Side-chain replacements in a minibinder against an inclusion body protein

The target is an inclusion body protein from Burkholderiales, or possibly one domain of it.

Target sequence: MDTTKPSTSSTPNPALVTGEAQYGIDNPQTVVRILVDTEYVGSTAPTNNGVVGNGVFMMDNRASNGSTAEGNLELHTFAMNGDFIGFYIETVDPNSQNTVIIEGFEPLSGDVFTSAGMPVQVDTDGKIFVGQACVTGNATYRIKCKMVRNGLTQVSIPFMWDPFLTVN

Starting binder sequence: EVYFDPDEGYLRIRVGSSTFSLYPDEDHPDRFLLLARASLRALADVTGDERLVAAAEKAEAEVEEALR

This is the structural model for those sequences.
Amino acid sequence: MDTTKPSTSSTPNPALVTGEAQYGIDNPQTVVRILVDTEYVGSTAPTNNGVVGNGVFMMDNRASNGSTAEGNLELHTFAMNGDFIGFYIETVDPNSQNTVIIEGFEPLSGDVFTSAGMPVQVDTDGKIFVGQACVTGNATYRIKCKMVRNGLTQVSIPFMWDPFLTVN
Amino acid sequence: EVYFDPDEGYLRIRVGSSTFSLYPDEDHPDRFLLLARASLRALADVTGDERLVAAAEKAEAEVEEALR
Repeated sequence: MDTTKPSTSSTPNPALVTGEAQYGIDNPQTVVRILVDTEYVGSTAPTNNGVVGNGVFMMDNRASNGSTAEGNLELHTFAMNGDFIGFYIETVDPNSQNTVIIEGFEPLSGDVFTSAGMPVQVDTDGKIFVGQACVTGNATYRIKCKMVRNGLTQVSIPFMWDPFLTVN
Repeated sequence: EVYFDPDEGYLRIRVGSSTFSLYPDEDHPDRFLLLARASLRALADVTGDERLVAAAEKAEAEVEEALR
């Protein structure tokens, strides 16, 4: 009855017809990439208790499913119910001496992850978190991150912002 | 659709119904180039669209020329 892999699915799934991977923590259906301008965030986050309004750029693979604000730090991702959702953070400059990691996620309004689907670290370095869309609805969530700036001294700088997520 | 406006100095990227623009920091034009390159490569990666890879390479070259 339901074979989504061979069907003419209109959803923007990352899987290819051949060499099919099963979706899960290792291969989330919804992928969110986060780019951090470490110089901008490092200078501005401390002036506002870690809350940033710029210097973070989010993109996902769900624009054809309705995601808006692609490239913005308040990306509005439209995931499908049951999706694993991967969050991948990196610096804008791949040669930066500054590092960024995700520390965790906090629901602010609505909670489409619930405790069962709240994103958790899946790599050793804190650059990859995966959660699951467990209920339909609309949510605002907070991503809490840390930057280590390496200059004359090493400084640890927390930063955070609040994107949006809709689960259909 | 991707294009660079050399007179305004920004790169505009259209993804589905979203459009975002990358503006240079006049004091730090090298950071604009890094941001444009990183954004286009990340976008090409998440979409799997080979045309975005080519557009990213073209846009990077145009930005480098404009900043030279």

Every structure and binding effect described here is computed rather than measured.

The first mutant combines R31K, L35M and A38G in the binder's first helix, and it appears in the model to impair binding. Neither it nor the starting sequence adopts a reliable pose on the target, so contacts cannot explain the difference. The starting sequence remains the parent.

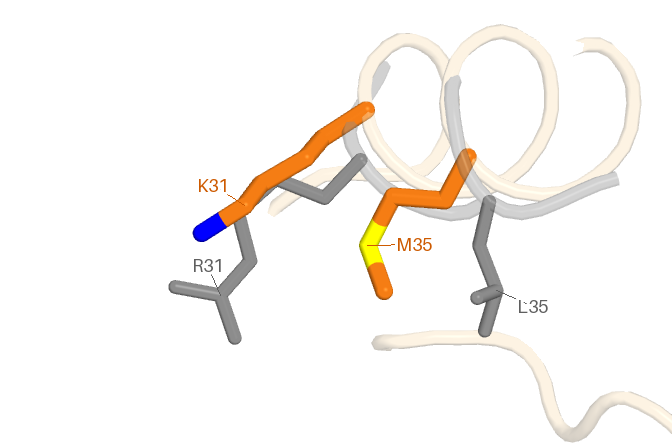
R31K and L35M, with the old binder overlaid on the new pose, old side chains in gray and new ones in orange; target residues, blue in these views, are too distant to appear. The close-ups each come from a single predicted structure, whose polar contacts are dashed; some don't hold up in repeat predictions, and the text doesn't count them.

Here G16L in a binder loop, with A42I and V46N in the first helix, lowers predicted binding. Again no dependable pose emerges to show why, and the replacements are discarded.

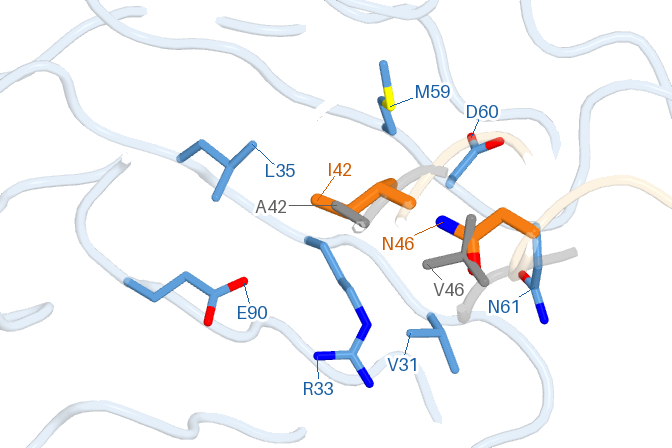
V46N and A42I near target V31, R33, L35 and M59.

Our model suggests that S18Q in the binder's third strand, with L35I in the first helix, has little effect on recognition of the target. The binder's placement stays uncertain, and the parent sequence is unchanged.

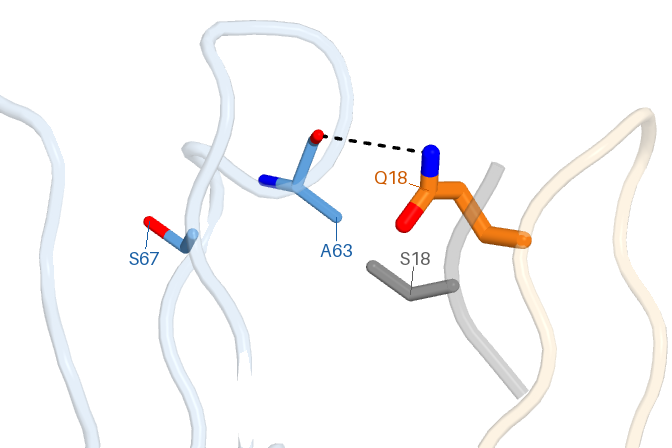
S18Q near target A63 and S67, with the old binder overlaid on the new pose.

The pair S18R and Y23R, both in the third strand, is a predicted gain for binding. A defined pose now appears, in which binder R18 rests against target A63 and the backbone of binder R23 hydrogen bonds to target N54. Arginine's long, positive side chain may suit a surface bearing several acidic residues, although neither replacement can be credited alone. This mutant becomes the parent sequence.

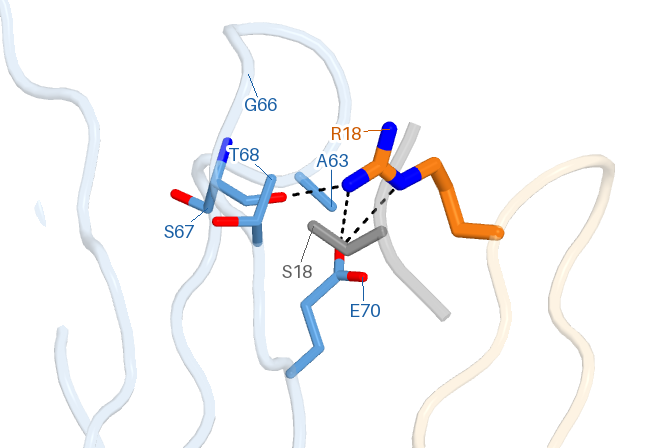
S18R near target A63, S67 and E70, with the old binder overlaid on the new pose.

Modeled next are S21L in the third strand and R31E in the first helix, which appear to impair binding severely. In the parent, binder S21 forms a backbone-to-backbone hydrogen bond with target E70, while binder R31 lies against target D37 and E39 and forms a salt bridge with D37. The mutant has no reliable pose. Glutamate facing two acidic residues is a plausible cause, though S21L may contribute. Both are dropped.

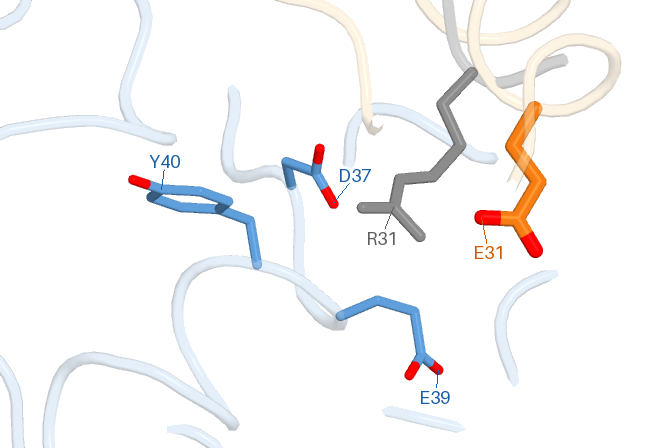
R31E beside target D37, E39 and Y40.

Here G48D, in the loop after the first helix, raises predicted binding. Neither glycine nor aspartate touches the target consistently at this stage, so direct contacts do not explain the gain. Elsewhere, binder A38 comes against target L35 and binder S39 leaves target M59, suggesting that the helix settles differently. G48D joins the parent sequence.

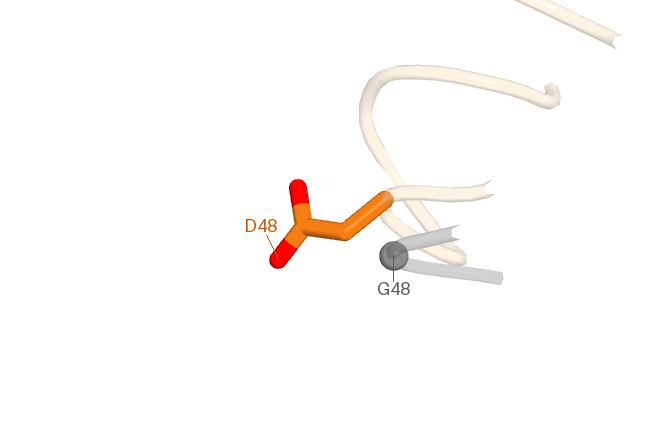
G48D, with no target residue near enough to be drawn.

Our model suggests that R31H, in the first helix, greatly hinders recognition of the target. The parent's arginine forms a salt bridge with target D37 and packs against E39; with histidine, the pose becomes uncertain. Histidine is shorter and mostly uncharged at neutral pH, so this single replacement suggests that the acidic patch needs both reach and positive charge. R31 stays.

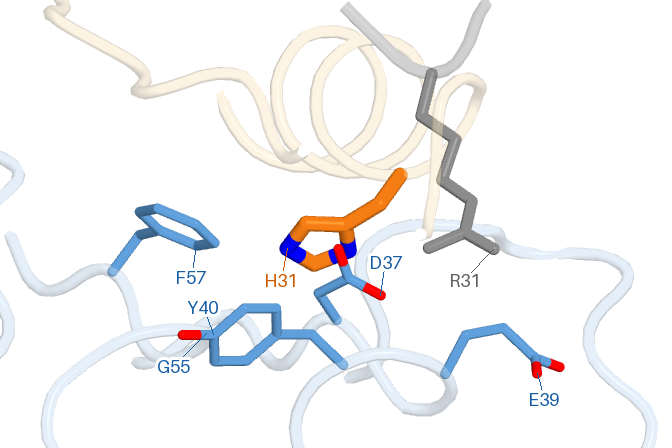
R31H near target D37, E39 and Y40, with the mutant overlaid on the parent's pose.

D25K, in the loop after the third strand, is a large predicted loss for binding. Binder D25 lies against target Y40 and close to the like charge of target D37. Lysine might be expected to relieve that repulsion, yet the mutant has no dependable pose. The contacts offer no clear explanation, and the parent sequence is retained.

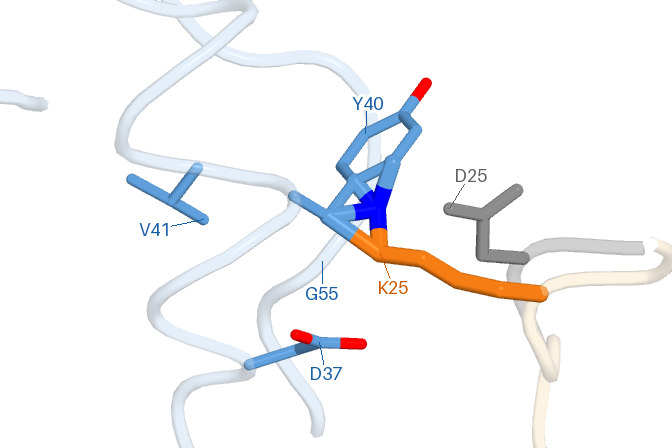
D25K near target D37 and Y40.

The next mutant carries F20M and L22I in the third strand and A42F in the first helix, and it appears in the model to impair binding sharply. In the parent, binder F20 meets target E70, binder L22 meets target F57 and G71, and binder A42 meets target R33 and L35. The mutant loses this defined pose. Phenylalanine may be too bulky for the space at 42, but all three replacements alter packing. None is kept.

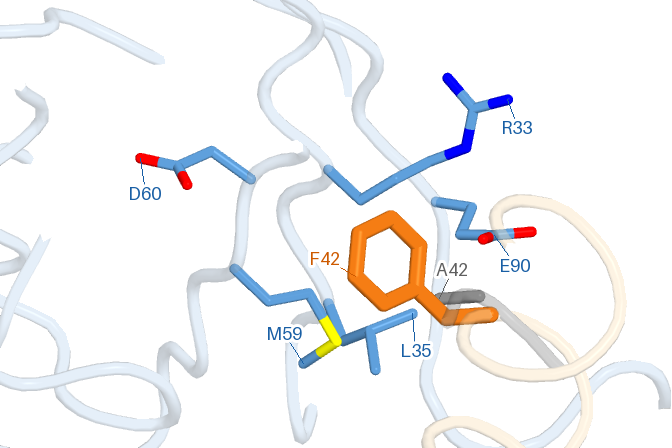
A42F near target R33, L35 and M59, with the mutant overlaid on the parent's pose.

Here T19E and S21T in the third strand, with H28D in the following loop, lower predicted binding greatly. Binder T19 and H28 have no persistent target contacts, and binder S21 only grazes target E70, G71 and N72, yet the mutant cannot be placed reliably. Added negative charge or a branched side chain at 21 could be responsible; the contacts do not settle it. The parent sequence stands.

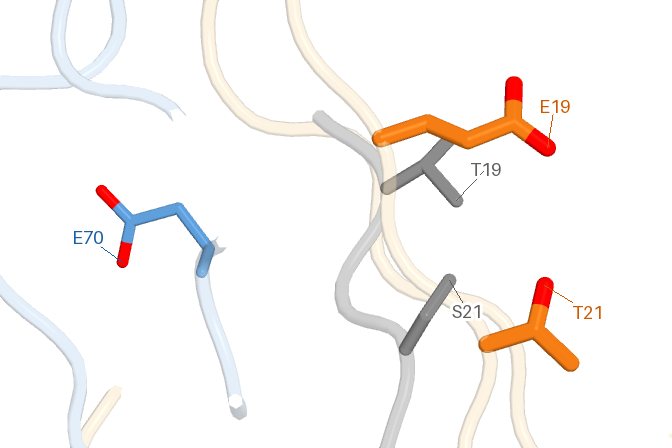
S21T and T19E near target E70.

Our model suggests that D25H in the loop, with A38L in the first helix, strongly hinders recognition of the target. Binder D25 lies by target D37 and Y40, and binder A38 fits against target L35 and V92. The mutant has no trustworthy pose. Leucine may crowd a site that accommodates alanine, but replacing D25 alone was already costly in this parent. Both replacements are set aside.

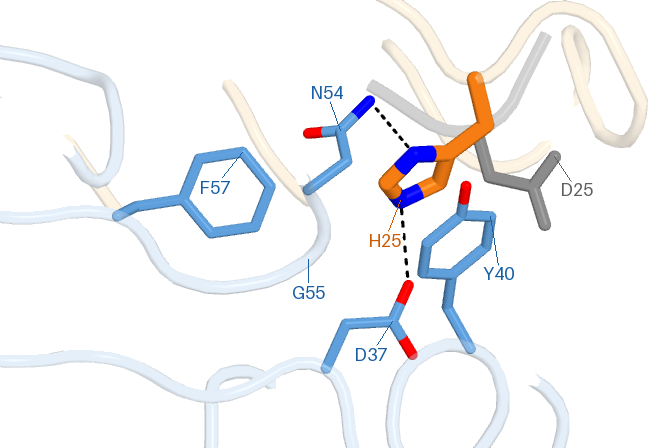
D25H near target D37, Y40 and N54.

P24A in the third strand, with A38T and L43F in the first helix, is a large predicted gain for binding. Binder position 24 only brushes target N54, before and after. Binder T38 gives up alanine's contact with target L35, but still packs against V92 and adds a hydrogen bond to its backbone. Where binder L43 hardly reached target M59, F43 packs against both M59 and E70. A small hydroxyl-bearing side chain and a broad ring plausibly fit these sites better, although their contributions are not separated.

Elsewhere, binder F20, V46 and D48 gain contacts with target G71, M59 and N61, respectively. Binder R18 loses a salt bridge with target E70, binder L22 leaves target G71, and binder D25 moves away from the like charge of target D37. All three replacements enter the parent sequence.

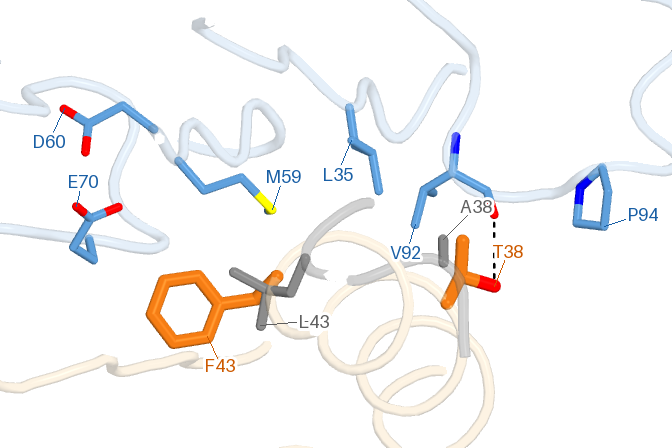
A38T and L43F near target L35, M59, E70 and V92.

What is modeled in this case is D25K in the loop with S39L and A42V in the first helix, and the combination appears to enhance binding. Binder S39 only skimmed the target, whereas L39 packs against target L35 and F57. Binder V42 keeps alanine's contacts with target L35 and M59, and packs against target R33 where alanine offered a backbone hydrogen bond. The added nonpolar bulk probably fills out this largely hydrophobic face. Binder D45 also gains a salt bridge with target R33.

There are costs: binder R31 loses its salt bridge with target D37, and binder E26 approaches that same negative charge. Binder L35 loses contact with target V92, as does the hydrogen bond from binder T38. K25 gives up aspartate's contact with target Y40 and makes no steady contact of its own. Since D25K alone was harmful earlier, either the altered background tolerates it or its companions outweigh it. This mutant becomes the parent sequence.

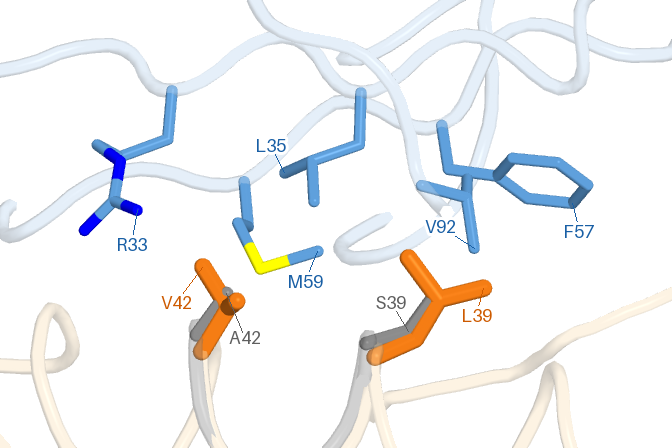
A42V and S39L near target R33, L35, F57 and M59.

Here V2I in the first strand, T19E in the third and V53K in the second helix keep predicted binding about steady. Binder positions 2 and 53 make no lasting target contact, and position 19 only grazes target E70 with either side chain. Their peripheral locations probably explain the tolerance. The parent sequence is unchanged.

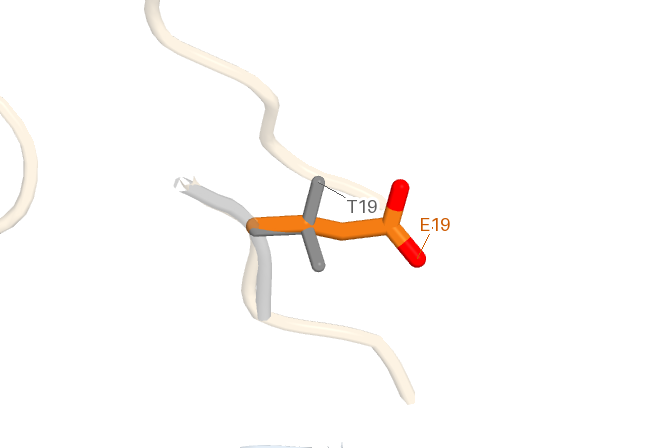
T19E, with no target residue close enough to be drawn.

Our model suggests that T19E with L22V, both in the third strand, scarcely affects recognition of the target. Binder position 19 again just brushes target E70, and the smaller V22 preserves leucine's packing against target F57. Either aliphatic side chain seems adequate there, and neither replacement is adopted.

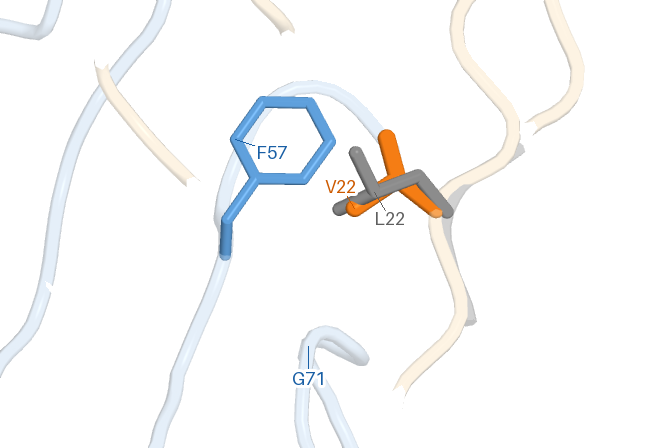
L22V near target F57 and G71.

R18L in the third strand, with D48E in the loop after the first helix, is a large predicted loss for binding. Binder R18 packs against target S64, whereas L18 hardly reaches A63. In this parent, binder D48 nestles against target N61, R62 and S64, hydrogen bonding to the backbone of A63 and S64 and to the S64 side chain. E48 instead hydrogen bonds to N61 and forms a salt bridge with R62, abandoning A63 and S64. Its extra methylene may carry the carboxylate past a site that fits aspartate, though R18L may share the cost.

Binder R23 also loses its hydrogen bond to target N54. Binder R31 regains its salt bridge with target D37, binder E26 moves away from that residue, and binder L35 trades D37 for target V92, but these shifts do not compensate. The parent sequence is retained.

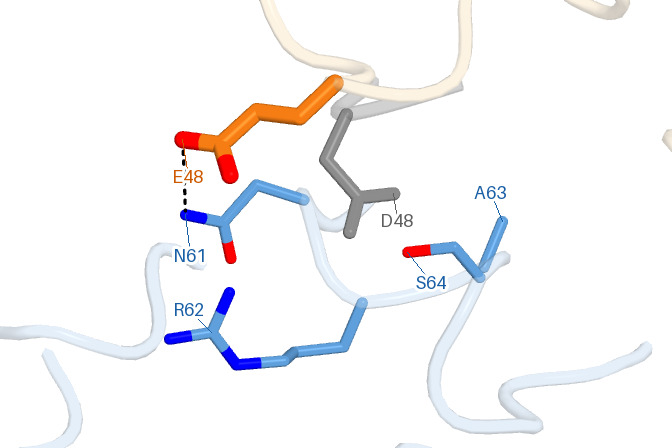
D48E beside target N61, R62, A63 and S64.

The best design is therefore that parent, carrying S18R, Y23R, P24A, D25K, A38T, S39L, A42V, L43F and G48D. It has a confidently modeled interface and far better predicted binding than the starting sequence.

Final binder sequence: EVYFDPDEGYLRIRVGSRTFSLRAKEDHPDRFLLLARTLLRVFADVTDDERLVAAAEKAEAEVEEALR

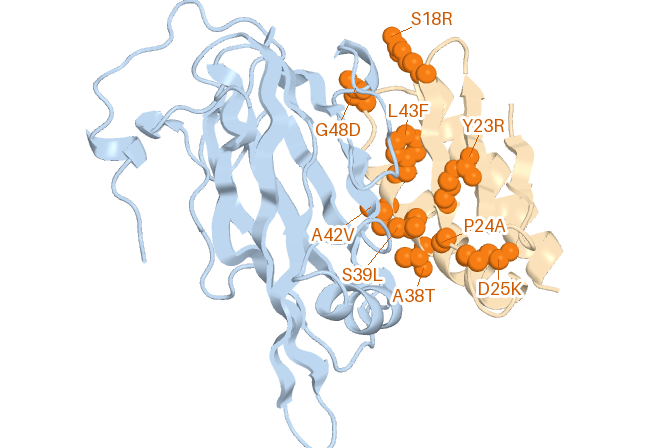
The final complex, with the target in pale blue, the binder in pale orange and side chains that differ from the start as orange spheres.

The predictions favor a binder that covers the target's strand residues V31, L35, F57, M59 and V92 with well-fitted, mostly nonpolar side chains. The first helix supplies L35, T38, L39, V42, F43 and V46, and the third strand adds F20 and either leucine or valine at 22. That strand also makes backbone hydrogen bonds, from binder S21 to target E70 and from binder R23 to target N54.

Around this core, the predictions favor arginine at binder 31 facing target D37 and E39 (salt-bridged to E39 in the final design), aspartate at 45 paired with target R33, and arginine at 18 against target S64. At 48 they favor the short aspartate, hydrogen bonded to target A63 and S64. They argue against giving up the positive charge at 31 and, less certainly because other replacements came with them, against leucine at 18, 21 or 38, phenylalanine at 42 and glutamate at 48. Position 25 is best judged afresh in each parent sequence.